# Mutating a minibinder against a Ruegeria DUF3293 protein

Target, a DUF3293 domain-containing protein from uncultured Ruegeria sp. (possibly one domain of it): MTTIDKWAGYRAAIYEVFGPDMTFRLIPGQSSQLLNALLVQYRTNCAAFITACNPGAEQLSNADNAERMGRLHHHCAKIGYPVFPGRGGARDWGWEDSLLILTIPEDDALRLGREHGQDAILIVDHQQRIQLRACTTLSPIKMDKSHD

Starting minibinder, 73 residues: SLEEVLEKLQKGEASDETVEDYYYYLQFPIQKPGNPEIERKMKELEKELTAQGLSPKEIVIKLIQSFLEEISQ

The two are predicted to dock like this:
């Protein structure tokens, strides 16, 4: 599977945040009014959506993924990042537990995704748009290729 | 699944670090929107079990069991 094929899949995936009042979607290339409300509430312009599940796109057991997600959540708690649960994937392919992480700067989020073996994460850019980002500088194609 | 996590804990197959990871994973499902009553019950139970002097593993096991019971209704 080429990097371009993986990227198309990541762009097409469904990303959902289980927010404080309701579930809402994160759509690459778009803004989210509900996410922006959380950014205002937490007085930040930084957020990321990260999974620790299935590193390198290799499916693990549910217990192993629970351990990995617990580790991600614990890291965020130690630093003091507010988090909200979520999921990414597709109904036909299955779902991966994920976290919306507030107040995390983009570079730290990319490092965290890489540490958990992820090819890509979602971030919020300085224009409050949701962007797909590659976690490695060796990616031949950056995930945020929109002409915004 | 929480059932699979519970099985590993009951078999004694989890290190102290893994028990801590499962505790934080359990917080993830409890934080789902729409059920603050379950969240309150889990926090009260954790406080109660801690006061009884249970080990971290015993506490996580009982929290998972209680949560699974709550959502089965």
């Amino acid at each position: 599977m080429t990097t371009i094929d993986k990227w198309a899949g990541y762009r097409a995936a469904i990303y959902e945040v289980f927010g404080p009042d309701m579930t809402f979607r994160l759509i690459p290339g778009q803004s989210s009014q509900l996410l922006n409300a959380l950014l205002v509430q937490y007085r930040t312009n930084c957020a990321a959506f990260i999974t620790a599940c299935n590193p390198g796109a290799e499916q693990l057991s549910n217990a192993d993924n629970a351990e990995r997600m617990g580790r991600l959540h614990h890291h965020c708690a130690k630093i003091g990042y507010p988090v909200f649960p979520g999921r990414g994937g597709a109904r036909d392919w299955g779902w991966e537990d994920s976290l919306l992480i507030l107040t995390i700067p983009e570079d730290d989020a990319l490092r965290l995704g890489r540490e958990h073996g992820q090819d890509a994460i979602l971030i919020v850019d300085h224009q409050q748009r949701i962007q797909l980002r590659a976690c490695t500088t060796l990616s031949p194609i950056k995930m945020d290729k929109s002409h915004d | 699944s929480l059932e699979e996590v519970l099985e590993k804990l009951q078999k004694g197959e989890a290190s102290d670090e893994t028990v801590e990871d499962y505790y934080y994973y359990l917080q993830f499902p409890i934080q789902k929107p729409g059920n603050p009553e379950i969240e309150r019950k889990m926090k009260e139970l954790e406080k109660e079990l801690t006061a009884q002097g249970l080990s971290p593993k015993e506490i996580v096991i009982k929290l998972i069991q209680s949560f699974l019971e709550e959502i089965s209704q």

The site combined a helical stretch of the target, from N62 to A77, with strand residues including F18, V83, P85, D97 and L99. The binder's first helix met target N62 and A63. Its second ran along target A66 through H74 and reached the strands. All structures and outcomes below came from computation, not experiment.

Mutations always refer to the binder, and each step was compared with the current lead, initially the starting design.

## Step 1: Y24E and P33L

Checked in silico, Y24E with P33L looked like a major downgrade. Binder Y24 had lain against target G70, H73 and H74, while loop residue P33 touched target F18. The variant had no reliable pose. Glutamate may have been a poor substitute for a flat ring over glycine and histidines, but the loop mutation could also have contributed.

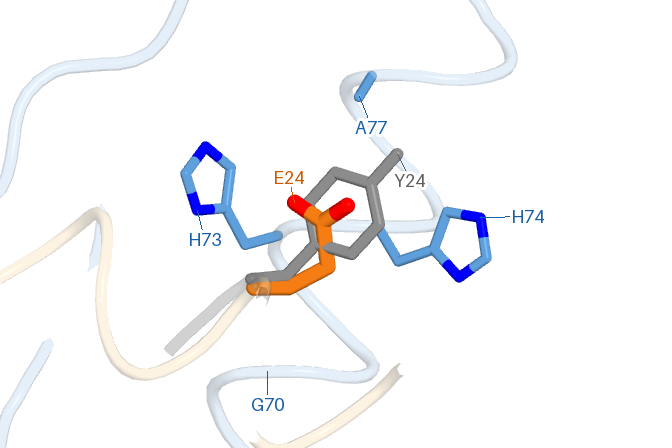
Y24E overlaid on the earlier pose by target G70, H73 and H74, with the old side chain gray, the new one orange and target residues blue. These views use one predicted model apiece and draw its polar contacts as dashes; the discussion ignores those that don't recur across predictions.

## Step 2: E4Q and Y25M

E4Q with Y25M was expected to weaken the complex greatly. Binder E4 had contacted target N62 and A63, and Y25 had rested on target A66 and M69 while hydrogen bonding to D97. Methionine offered neither ring nor hydroxyl, a possible cause, though no dependable pose emerged to show it.

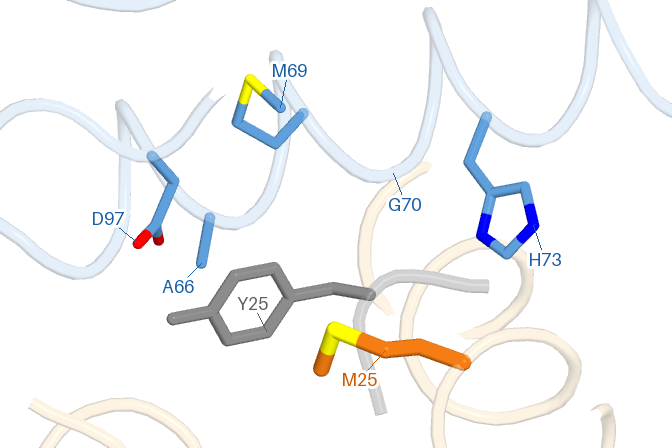
Y25M overlaid on the earlier pose, near target A66, M69 and D97.

## Step 3: E4D and D21N

Engineered into the current lead, E4D and D21N tightened predicted binding, and both were carried forward. The shorter D4, in the first helix, gave up target A63 and hydrogen bonded to N62. In the second helix, D21 had formed a salt bridge with target R71 but sat near the like charge of E67. Neutral N21 lost the bridge while staying against target E67, G70 and R71.

Relieving that repulsion may have outweighed the lost bridge, although the pairing left the credit unresolved. Elsewhere, binder F28 gained target V83, and binder E20 lost its hydrogen bond to target H74.

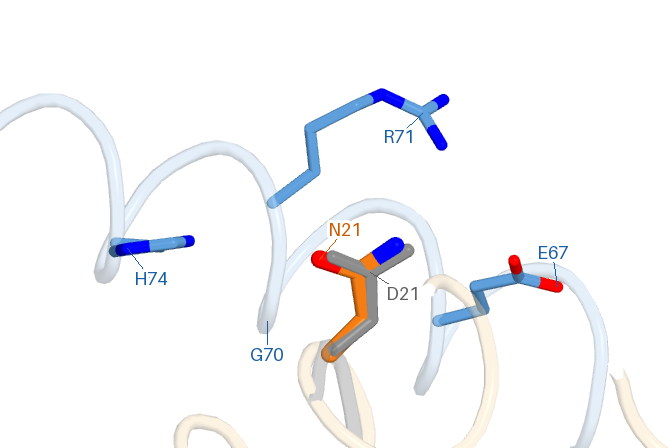
D21N beside target E67, G70 and R71.

## Step 4: N21Y

Compared with the current lead, N21Y was predicted to reduce affinity. Tyrosine left target E67 and R71 for M69 and H73, keeping G70, and the pose shifted. Binder S1 and S15 found new hydrogen bonds, but E20, Y22 and Y24 came off target H74, E67 and G70, respectively. The ring was probably too bulky for the spot asparagine had occupied.

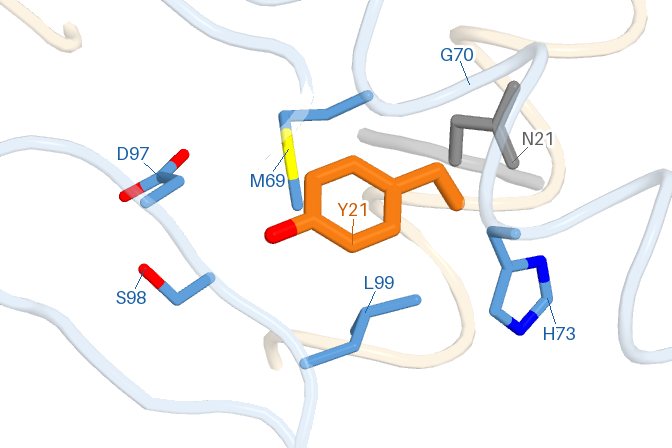
N21Y near target M69, G70 and H73, with the old binder overlaid on the new pose.

## Step 5: D4H and Y25L

The D4H and Y25L variant had far lower predicted affinity, and its placement was uncertain. It replaced the aspartate bonded to target N62 and the tyrosine spanning target A66, M69 and D97. As in step 2, positions 4 and 25 changed together, so their effects could not be separated.

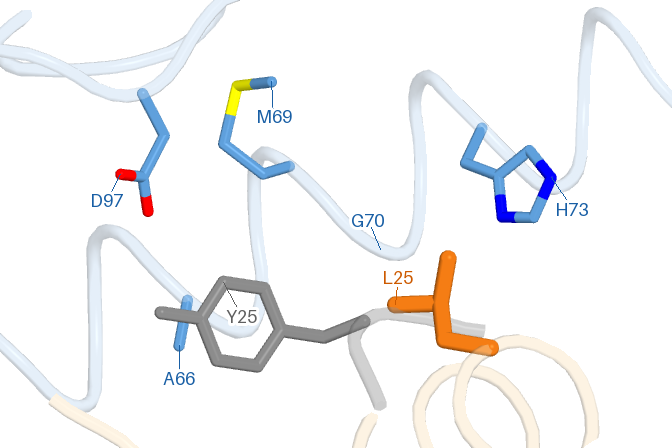
Y25L overlaid on the earlier pose, near target A66, M69 and D97.

## Step 6: E17L and N21D

Predicted affinity for E17L with N21D was severely compromised, with no trustworthy pose. Binder E17 had made no consistent target contact, and N21D put a negative charge back beside target E67. Renewed repulsion would fit step 3, but the starting design had docked with D21, so E17L or the D4 background may also have mattered.

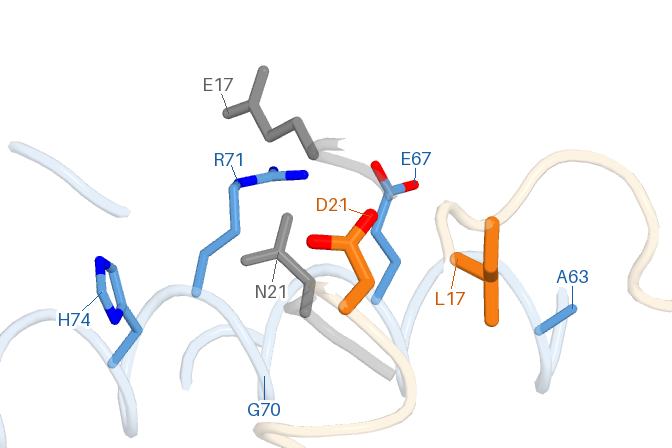
N21D and E17L, shown with target A63, E67, G70 and R71.

## Step 7: Y22L and F28W

Y22L with F28W looked like a large downgrade in the models. Leucine stayed on target A66 and E67 but lost tyrosine's hydrogen bond to the A63 backbone. Further along the second helix, tryptophan kept F28's contacts with target H73, V83 and P85, adding F84 and a hydrogen bond to H73. The contacts did not readily explain so large a drop.

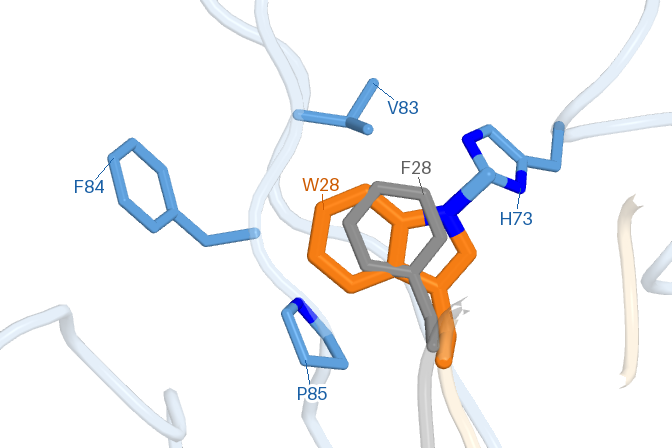
F28W among target H73, V83, F84 and P85.

## Step 8: N21A and Y22L

N21A with Y22L was expected to leave the complex much weaker, and no convincing pose was found. Both mutations shrank side chains that had covered the target helix between A66 and R71. Y22L had now appeared in two large losses, casting suspicion on it without isolating it.

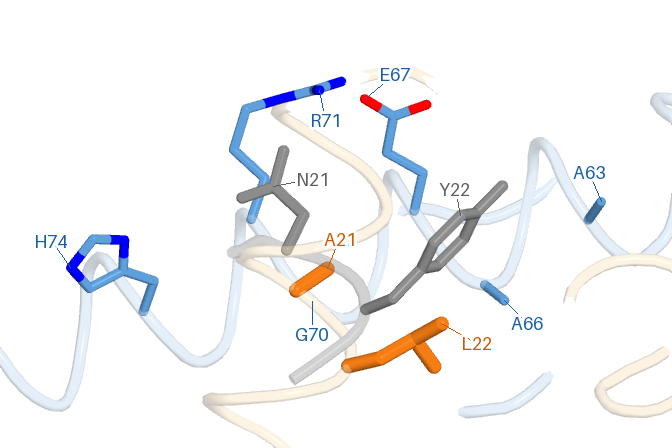
N21A and Y22L overlaid on the earlier pose, along target A66, E67, G70 and R71.

## Step 9: Y24D and Q31V

Introduced into the current lead, Y24D and Q31V sharply loosened modelled binding. Aspartate stayed by target G70 and H74, even hydrogen bonding to H74, but lost H73. Binder E20 also came off target H74. Binder Q31 had only grazed target F18 and R87, and valine made no lasting contact. A new hydrogen bond apparently could not make up for the lost coverage.

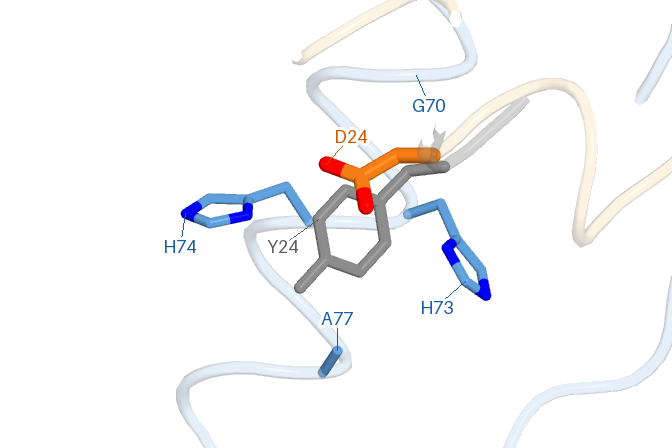
Y24D beside target G70, H73 and H74.

## Step 10: V5W and N21Y

Relative to the current lead, V5W with N21Y was predicted to cut affinity heavily, leaving the pose unresolved. Binder V5, in the first helix, had just brushed target A66. N21Y alone had cost less in step 4, so tryptophan seemed to add damage, perhaps by crowding the interface or the binder's own helices.

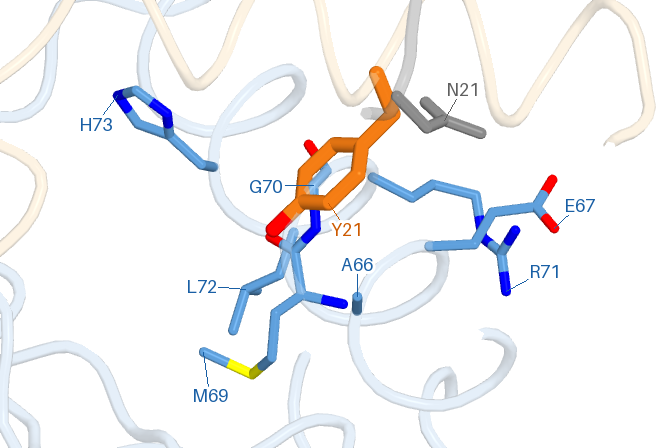
N21Y overlaid on the earlier pose, near target E67, G70 and R71.

## Step 11: T18Y and I30R

For T18Y with I30R, computed affinity was far lower, and the binder could not be placed reliably. Binder T18 had hydrogen bonded to target E67, while I30 lay at the fringe of target F18 and D97. Arginine might seem a natural partner for D97, but any benefit was invisible here, and either larger side chain could have disturbed the fit.

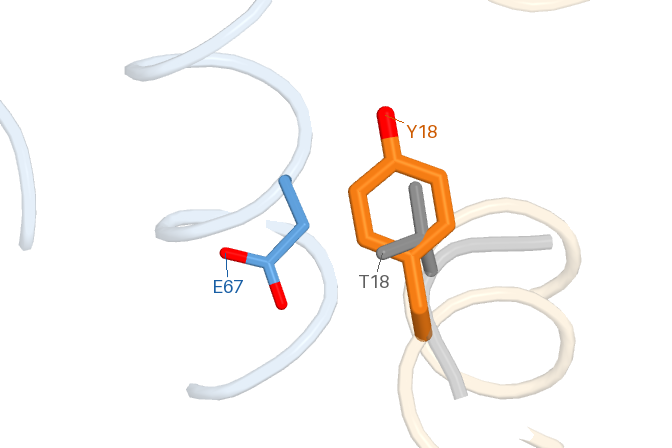
T18Y beside target E67.

## Step 12: T18A and F28M

Predicted affinity improved with T18A and F28M, and this pair joined the current lead. Alanine still touched target E67 without threonine's hydrogen bond, so that bond was dispensable in this combination. Methionine kept target H73 and P85, released V83, and reached M69 and L99. Binder K32 gained target F18, and binder P33 gained target G19 and P20.

Flexible methionine may have suited this largely nonpolar patch better than a rigid ring, and alanine may have steadied the helix. Neither was tested alone.

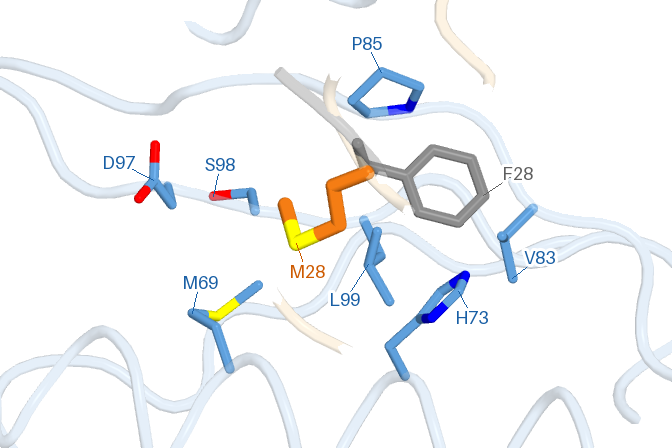
F28M among target M69, H73, P85 and L99.

## Step 13: E20D and Y22E

On computational checking, E20D with Y22E looked like a steep downgrade, with no credible pose. Shortening binder E20 could have pulled it off target H74. Y22E swapped the ring on target A66 and E67 for an acid, plausibly repelling E67.

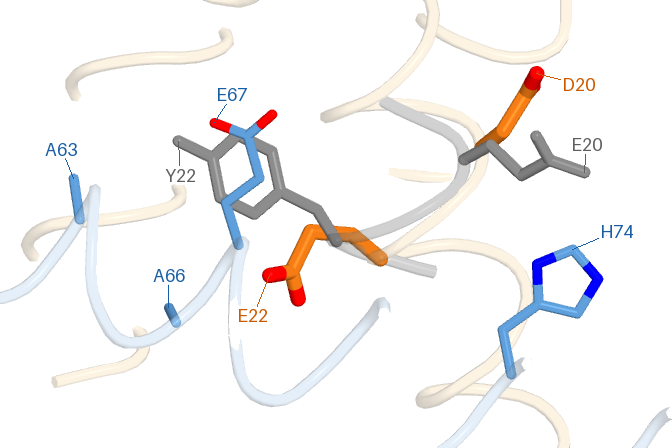
Y22E and E20D overlaid on the earlier pose, near target A66, E67 and H74.

## Step 14: P29Q

P29Q was expected to strengthen the complex greatly, and it was carried forward. Proline had made no regular target contact, and glutamine only skimmed target D97. The gains came from its neighbors: binder Q31 hydrogen bonded to the backbone of target V83 and settled on P85, while binder K32 formed a salt bridge with target D97.

Proline lacks the backbone NH that helices use for hydrogen bonding, so replacing it probably let the end of the second helix sit better on the strands. The gain came despite binder Y22 losing its bond to target A63, and Y25 losing target M69 and D97.

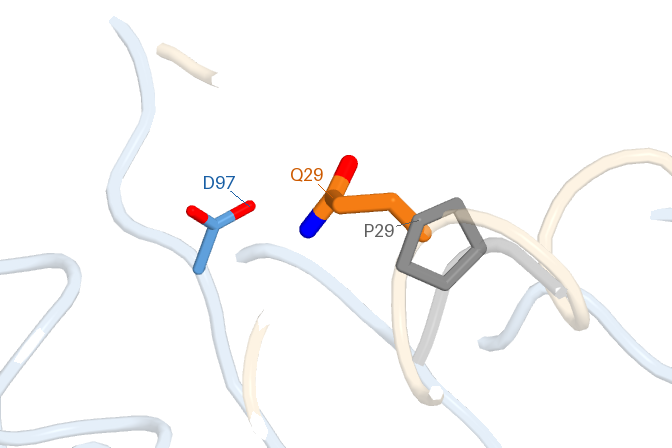
P29Q near target D97.

## Step 15: S1N and Q29F

Built into the current lead, S1N and Q29F loosened predicted binding. N-terminal asparagine pressed more closely on target N62 than serine had, and F29 only skimmed target D97, like glutamine. Binder K8 regained a salt bridge with target D64, and Y22 and Y25 recovered target A63 and M69. However, binder Q31 lost target V83 and P85, and Y24 lost its packing against target H73.

This partly reversed the trade in step 14, suggesting that the strand contacts mattered more and that merely avoiding proline might not secure them.

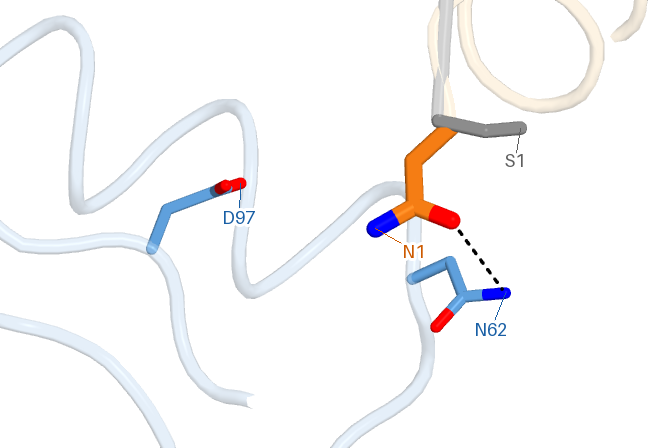
S1N, shown with target N62 and D97.

## Step 16: Y24T and K32F

Against the current lead, Y24T with K32F was predicted to reduce affinity drastically. Threonine still touched target G70, H73 and H74, but the backbone hydrogen bond with H73 disappeared. F32 kept target P85 and gained F84, giving up F18 and the D97 salt bridge. Binder E20 and M28 lost target H74 and M69, and Q31 lost its bond to target V83. Binder K8 paired with target D64 again, evidently without compensating.

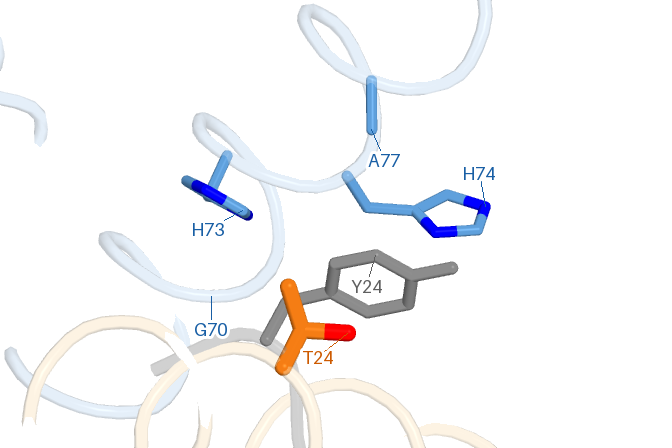
Y24T beside target G70, H73 and H74.

## What the target wants from a binder

The best design came from step 14 and carried E4D, T18A, D21N, F28M and P29Q. It had a confidently modelled interface and was predicted to bind far better than the start.

Final sequence: SLEDVLEKLQKGEASDEAVENYYYYLQMQIQKPGNPEIERKMKELEKELTAQGLSPKEIVIKLIQSFLEEISQ

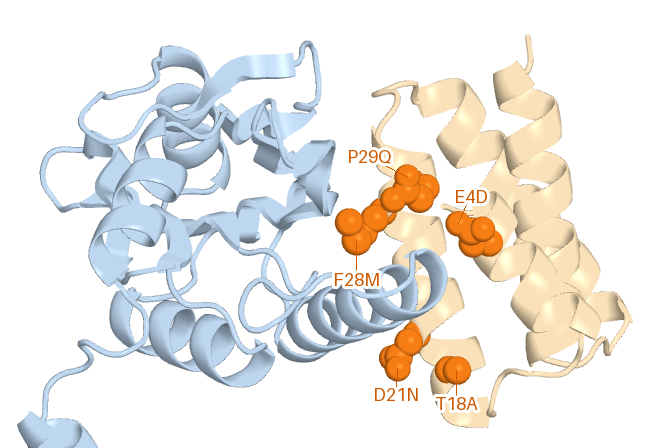
The final complex, with the target pale blue, the binder pale orange and side chains that differ from the start as orange spheres.

Along the target helix, the predictions favored aspartate at binder position 4 for target N62, small alanine at 18, and compact, neutral asparagine at 21 beside target E67. They favored keeping binder Y22 and Y25 over target A66, and Y24 across target G70, H73 and H74. Every replacement of those tyrosines fared much worse, though always alongside another mutation.

Toward the strands, the predictions favored flexible, nonpolar methionine at 28 against target M69, H73 and L99. Glutamine in place of proline at 29 was the only gain traced to a single mutation. With it, binder Q31 engaged the target's V83 backbone and K32 paired with target D97.

The predictions argued against a bulky ring at 21 and, less directly, against acids facing target E67 or large side chains at 5 and 18. Extra contacts alone were a poor guide, since several variants gained some and still lost predicted affinity.